# Designing a minibinder for a MobA-like NTP transferase domain

The target is a MobA-like NTP transferase domain-containing protein from Cytophagales.

Target sequence: MGESKQLLLIRGKPLLQHILEITLTAGTGEVVVVLGANEGAHRSLVESTNAQIVFNPHWESGIGSSIKAGLNYINKHLANSSAIIISVCDQPYLTSSHFKTLVNIYLTSHKKIVASSYKNILGVPALFDQALFEVLAKIDDSDGAKSVIKKHADDVVGVPFPFGDIDLDTREDYDTFNQ

Starting binder: QRAHPEFRMSPEEYEELTRFFREASEEERERVIEAYREQFGVISDFDEETGDLFIPRPGRIKPLIAVN

Computed backbone of the complex, before any changes:
């Protein structure tokens, strides 16, 4: 797309706003949004909410750099975190109920990682116990949450995420979703 | 010092607590929610439409949205 897909409308609102509202509604704790490309436009959408904003000037290095930037902010400013939930803003079928399920499974399974399951893979949104923070702080900039999930498979439980493999990559995808 | 998830419950304990919330009056729910918040630092929410009990730690599970 020639424009930020995070600004394209989904059910009458920008995709970033949609995902942010779902995440805030889950009510698990302070929400941290790590911005990179198109920071100015994205910031204006987030500033009206109670979410914490982090700008990652190294966003071109890959999503691992953004994960590390957000985690560093959490460790410095939001102490006593039990876990984080790493997510992206391009999964339009995400629900607040899915976040609540990740938390309930975390609290009852004694697993350190609770991952979303779709298309026979484990991925984001994924919850990581604070025991994994040092591991996450050391990932390569080009890596993502999936690499940590794979490396710690014995400590992972999966939660089904229907249509979690779908993202909105084109204007045509947005038109189909909004039908 | 180690931050640790002291508040965990077995699946059996979760089911029992959920059953209590399904049967309790709103006043009883509020009292138990407040006790959990005071004793364990968790926020409880009960969805009467689904019958689901949600027990997050207060502000301790941080969503991190990476917008790249």
């Amino acid at each position: 797309m020639g424009e930020s897909k995070q600004l394209l409308l989904i059910r009458g609102k920008p995709l970033l706003q949609h995902i942010l509202e779902i995440t805030l509604t889950a009510g698990t704790g302070e929400v941290v949004v790590v911005l990179g490309a198109n920071e100015g436009a994205h910031r204006s959408l987030v500033e009206s909410t109670n979410a914490q904003i982090v700008f990652n000037p190294h966003w071109e290095s890959g999503i691992g750099s953004s994960i590390k930037a957000g985690l560093n902010y959490i460790n410095k400013h939001l102490a006593n975190s039990s876990a984080i939930i790493i997510s992206v803003c391009d999964q339009p079928y995400l629900t607040s109920s899915h976040f609540k399920t990740l938390v309930n499974i975390y609290l009852t399974s004694h697993k350190k990682i609770v991952a979303s399951s779709y298309k026979n893979i484990l991925g984001v949104p994924a919850l990581f116990d604070q025991a994994l923070f040092e591991v996450l702080a050391k990932i390569d900039d080009s890596d993502g949450a999936k690499s940590v999930i794979k490396k710690h498979a014995d400590d992972v439980v999966g939660v089904p995420f229907p249509f979690g493999d779908i993202d909105l990559d084109t204007r045509e995808d947005y038109d189909t979703f909004n039908q | 010092q180690r931050a640790h998830p002291e508040f965990r419950m077995s699946p059996e304990e979760y089911e029992e607590l959920t059953r209590f919330f399904r049967e309790a009056s709103e006043e009883e729910r509020e009292r138990v929610i407040e006790a959990y918040r005071e004793q364990f630092g968790v926020i409880s929410d009960f969805d009467e439409e689904t019958g689901d009990l949600f027990i997050p730690r207060p502000g301790r599970i941080k969503p991190l949205i990476a917008v790249n």

All structures and binding effects described here are computed predictions, not measurements.

## Trial 1: P56->T

Binder P56, in strand 2, grazes target G27 and V103. What does threonine do here?

Prediction: The substitution is advantageous, and this design becomes the incumbent, the best so far. T56 only brushes target K100, V103 and L107, but binder R8 gains contacts with target L107 and K111 as others with K100 and N104 disappear. Removing proline's constraint may let the backbone resettle.

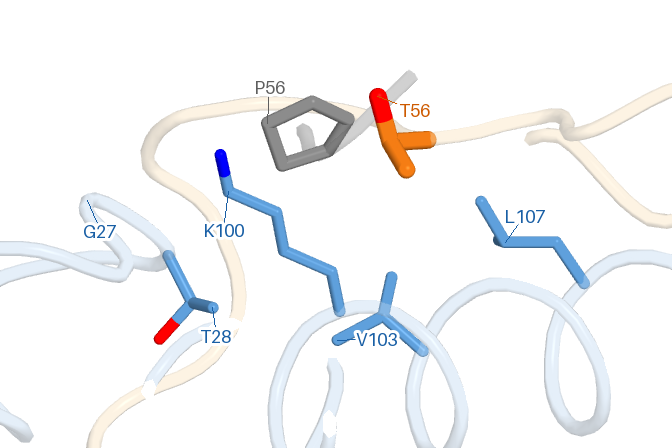
P56->T with target G27, K100, V103 and L107, showing the old side chain gray, the new one orange and target residues blue. Here and below, any dashes link polar atoms that lie close in one sampled model; some don't hold up in repeat predictions, and the text doesn't count them.

## Trial 2: N68->H

The binder's last residue, N68, hydrogen-bonds to target S66. Can histidine take its place?

Prediction: It is tolerated, leaving the incumbent unchanged. H68 loses the bond and skims target Q6 and I63, suggesting that the bond matters little.

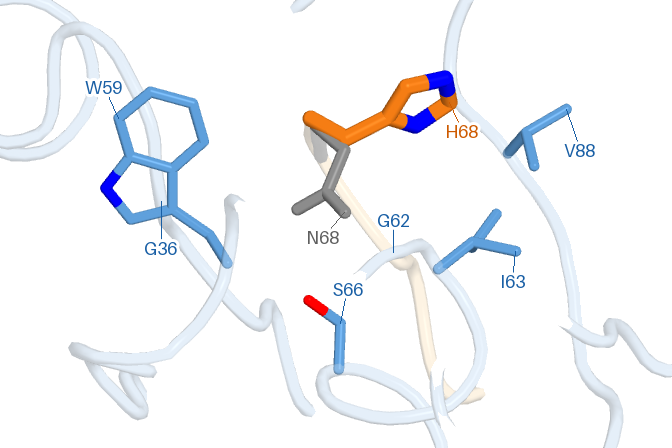
N68->H with target W59, I63 and S66.

## Trial 3: E6->D

Binder loop residue E6 hydrogen-bonds to target S82. Does a shorter acid change anything?

Prediction: The effect is neutral, so the incumbent stays. D6 makes the same bond, so either length apparently serves.

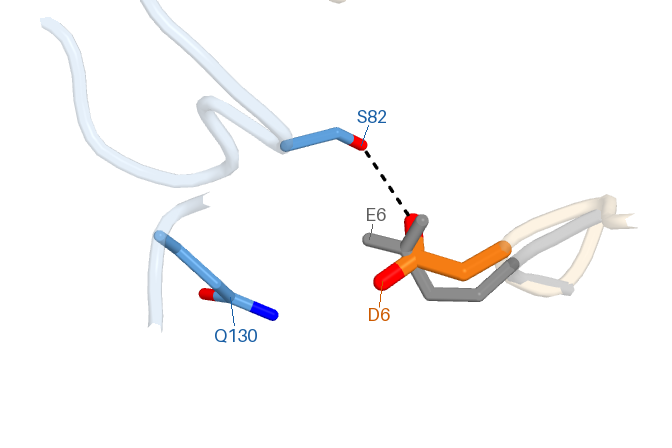
E6->D with target S82 and Q130.

## Trial 4: A3->N and I55->L

Binder loop residue A3 has no steady target contact. I55, in strand 2, rests against target T108 and bonds through its backbone to N104. How does the pair fare?

Prediction: Together they are advantageous, and both enter the incumbent. N3 finds no steady partner, while L55 keeps the backbone bond but leaves T108. Binder M9 now meets T108 and F54 meets target T101, so repacking may explain the gain, though neither substitution can be credited alone.

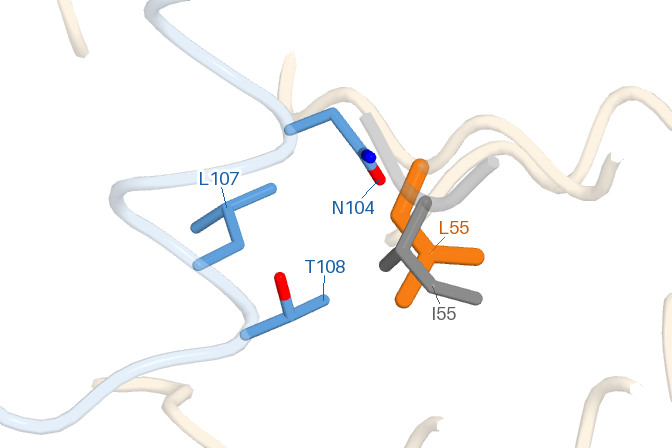
I55->L with target N104, L107 and T108.

## Trial 5: Y14->W, I61->L and I65->V

Binder Y14, in helix 1, hydrogen-bonds to target N104 and touches T108. In strand 3, I61 nestles among target residues including I85, V103, Y106 and L127, while I65 meets L20, T23, V31 and V33. What follows from these conservative swaps?

Prediction: The combination is severely damaging and is discarded. W14 loses the hydrogen bond, L61 loses I85 and L127, and V65 packs only against V33. Poorer filling of hydrophobic space is a plausible cause, but the effects cannot be separated.

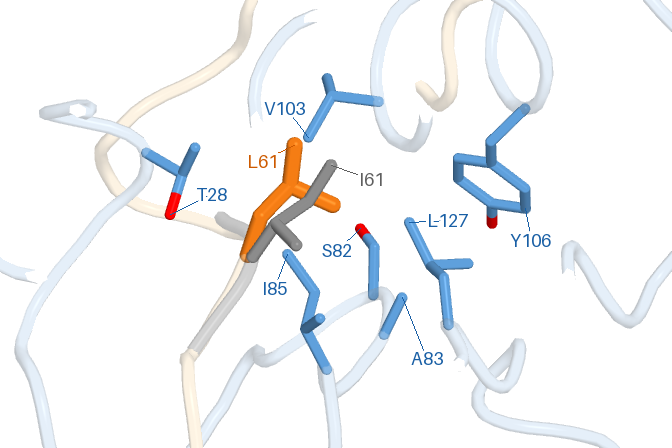
I61->L with target T28, A83, I85, V103, Y106 and L127.

## Trial 6: L53->F

Binder L53, in strand 2, has only glancing contact with target N104. What happens with an aromatic ring here?

Prediction: Heavy damage results, and the incumbent stands. F53 is equally peripheral, and binder M9 loses target T108. These contacts hardly explain so large an effect; the ring may disturb the binder's own fold.

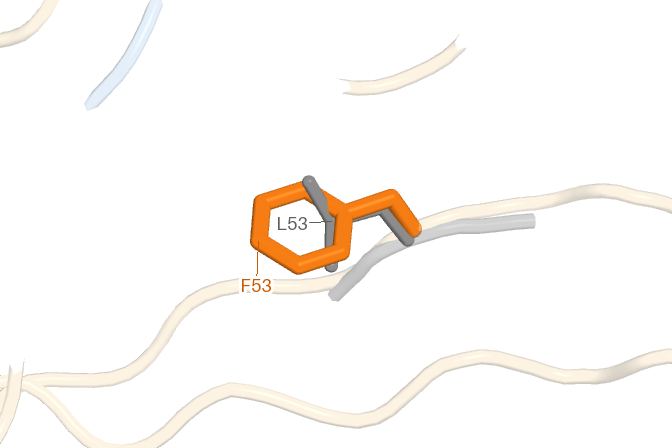
L53->F, with no target residue near enough to draw.

## Trial 7: R8->T, M9->H and L64->Y

In the binder's opening loop, R8 forms a salt bridge with target D129 and bonds to the backbone of Y106 and K111, while M9 touches L107 and T108. L64, in strand 3, lies against target V34 and G70. What if all three change?

Prediction: The set is highly damaging and is dropped. No reliable bound arrangement emerges, so new contacts cannot be read. Losing arginine's charge or crowding position 64 could contribute.

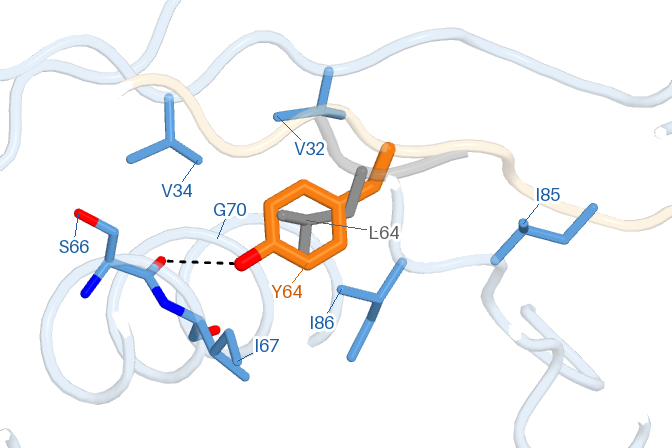
L64->Y with target V34, I67, G70 and I85.

## Trial 8: P63->I

Binder P63, in strand 3, touches target T23 and V31 and pairs with the backbone of V32. How does isoleucine compare?

Prediction: Isoleucine is advantageous and joins the incumbent. It adds packing with target T28, G29 and I85, plus a backbone bond to E30, though neighbouring binder residues lose some backbone bonds. Unlike proline, it has a backbone NH to donate and favors strands, which probably helps it pair with the target's sheet.

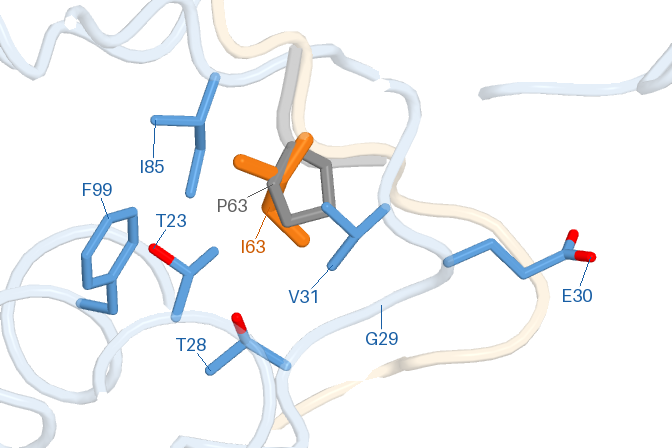
P63->I with target T23, T28, G29, E30, V31 and I85.

## Trial 9: Y14->F, I43->V and F54->L

Binder Y14 bonds to target N104 and touches T108; I43, in strand 1, has no steady target contact; F54, in strand 2, leans on target K100 and N104. What does trimming all three do?

Prediction: This is damaging, so the incumbent remains. F14 keeps its packing without the bond, V43 still has no partner, and L54 shifts to target T28, K100 and V103. Binder R8, M9 and L55 lose contacts, hinting that this face has moved.

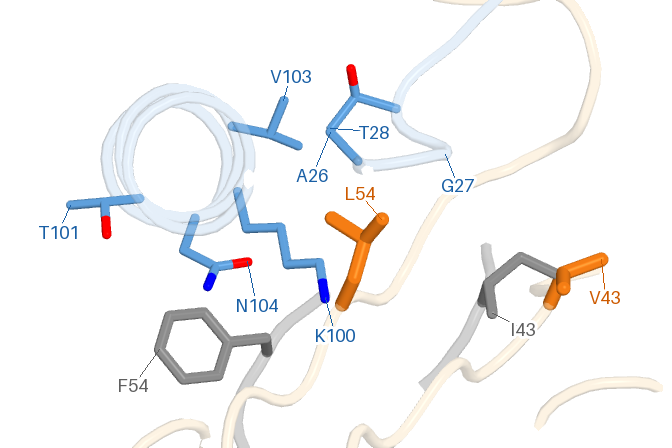
F54->L and I43->V with target T28, K100, V103 and N104.

## Trial 10: E6->D and D45->E

Binder E6 bonds to target S82, and D45, in strand 1, forms a salt bridge with target K100. Do the lengths of these acids matter?

Prediction: The exchange is tolerated but not adopted. E45 preserves the bridge, while D6 now lacks a steady partner, suggesting that the S82 bond is dispensable.

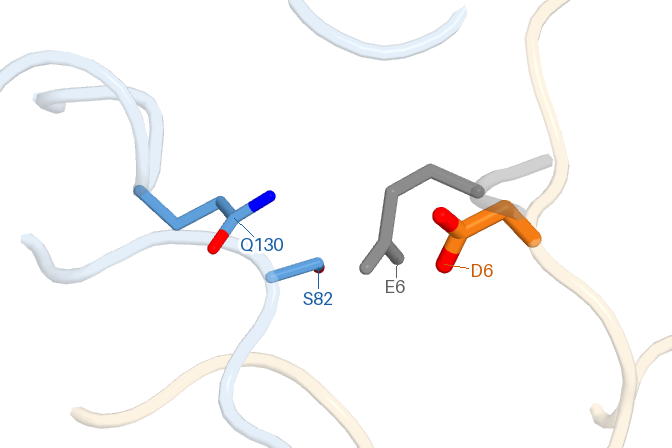
E6->D with target S82 and Q130.

## Trial 11: Y14->F

Binder Y14 packs against target N104 and T108 and hydrogen-bonds to N104. What does removing only its hydroxyl do?

Prediction: Little changes, and the incumbent keeps tyrosine. F14 retains the packing, so the ring appears sufficient. The damage in trial 9 therefore probably involves I43->V, F54->L or the combination.

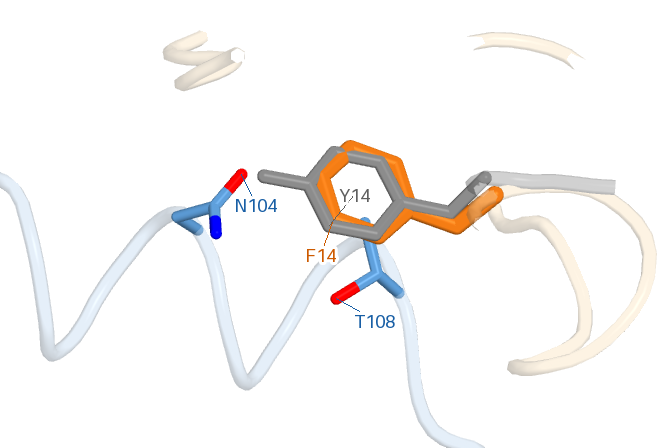
Y14->F with target N104 and T108.

## Trial 12: H4->Y, D47->N and R57->Q

Binder H4, in the opening loop, and D47, in strand 1, have no steady target contacts. Loop residue R57 grazes target T28, S82, V103 and L107. What comes of changing them together?

Prediction: The trio proves advantageous and is carried into the incumbent. Y4 and N47 remain unengaged, Q57 stays marginal, and binder E6 and F54 lose contacts with target S82 and K100, respectively. The contacts do not explain the gain.

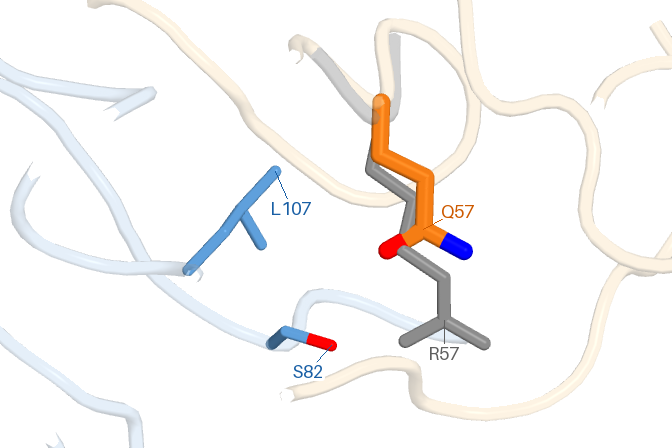
R57->Q with target S82 and L107.

## Trial 13: L53->I, I61->Y and V67->L

Binder L53 skims target N104, and I61 meets I85, V103 and Y106. V67, ending strand 3, sits among target Q6, L35, H42 and C89 and pairs with the backbone of V34 and G36. How do these replacements fare?

Prediction: They are damaging as a group and are set aside. I53 gains a backbone bond to N104, and Y61 trades I85 for A83. L67 reaches target L16 and V33 but loses Q6, L35 and the G36 bond. Larger side chains may strain the strand's fit, though no single cause is isolated.

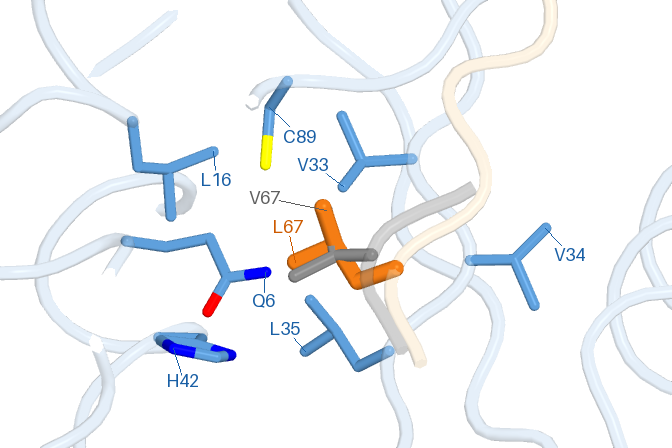
V67->L with target Q6, L16, V33, L35, H42 and C89.

## Trial 14: R8->Y and L55->V

Binder R8 engages target Y106, L107, K111 and D129, while L55 bonds through its backbone to target N104. What do tyrosine and valine offer?

Prediction: The pair is damaging, and the incumbent holds. V55 keeps its bond and adds target L107. Y8 moves to target T108, S109 and H110, giving up the salt bridge and arginine's bonds to the target backbone. That loss is a likely cause, although V55 may contribute.

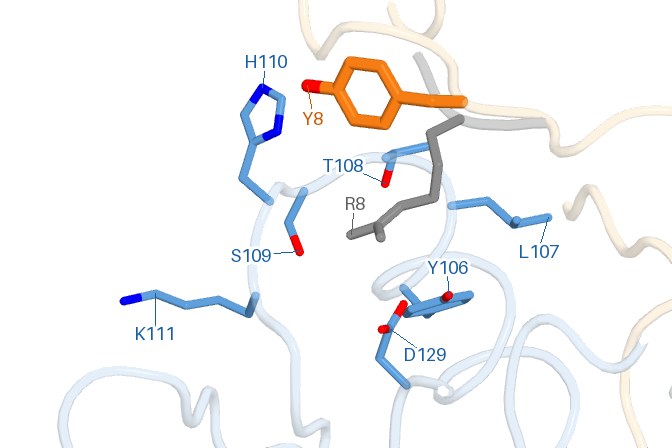
R8->Y with target Y106, T108, H110, K111 and D129.

## Trial 15: L64->A

Binder L64 contacts target V34, I67, G70 and I74 and pairs with the backbone of I85 and S87. What happens with just a methyl side chain?

Prediction: Alanine is tolerated, with the incumbent retained. The side-chain packing disappears, but the backbone bonds persist, and binder I63 and I65 gain target F99 and C89, respectively. Strand pairing seems to matter more here than bulk.

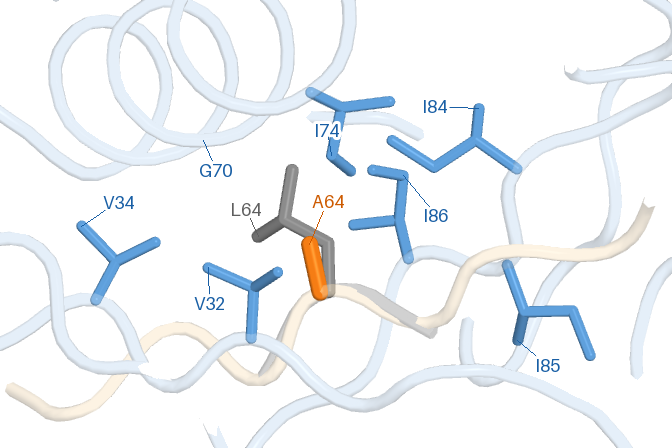
L64->A with target V34, G70, I74 and I85.

## The final design

The best design comes from trial 12 and carries A3->N, H4->Y, D47->N, I55->L, P56->T, R57->Q and P63->I. It is predicted to be far better than the start, with a confidently modelled interface.

Final binder: QRNYPEFRMSPEEYEELTRFFREASEEERERVIEAYREQFGVISDFNEETGDLFLTQPGRIKILIAVN

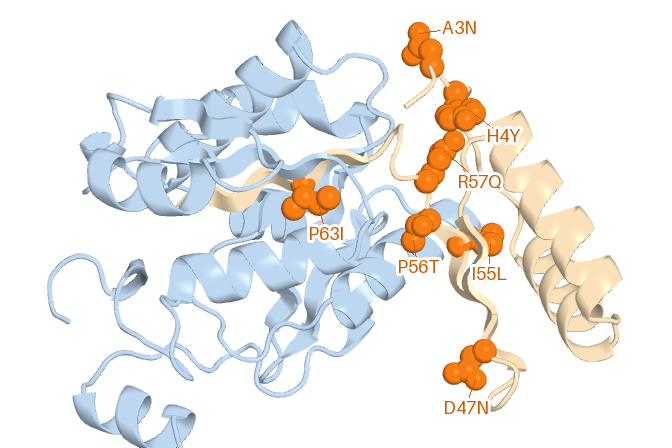
The final complex, with the target pale blue, the binder pale orange and side chains that differ from the start as orange spheres.

## What this target wants

The predictions favor a binder strand, positions 61 to 67, that pairs with target E30 to G36 on one side and A83 to S87 on the other. Beta-branched hydrophobic side chains suit its alternating positions: isoleucine at 61, 63 and 65, and valine at 67. Only position 63 was tested alone. Position 64 accepts leucine or alanine.

Around the target helix spanning K100 to T108, they favor binder arginine at 8 reaching target D129, phenylalanine or tyrosine at 14, and threonine over proline at 56. Either acid at binder position 45 can meet target K100, and positions 6 and 68 look permissive.

The predictions argue against proline at binder position 63 and phenylalanine at 53, despite the latter's minimal target contact. Replacing binder R8 or F54, or placing tyrosine at 61 or 64, also warrants caution, though that evidence comes only from combined substitutions.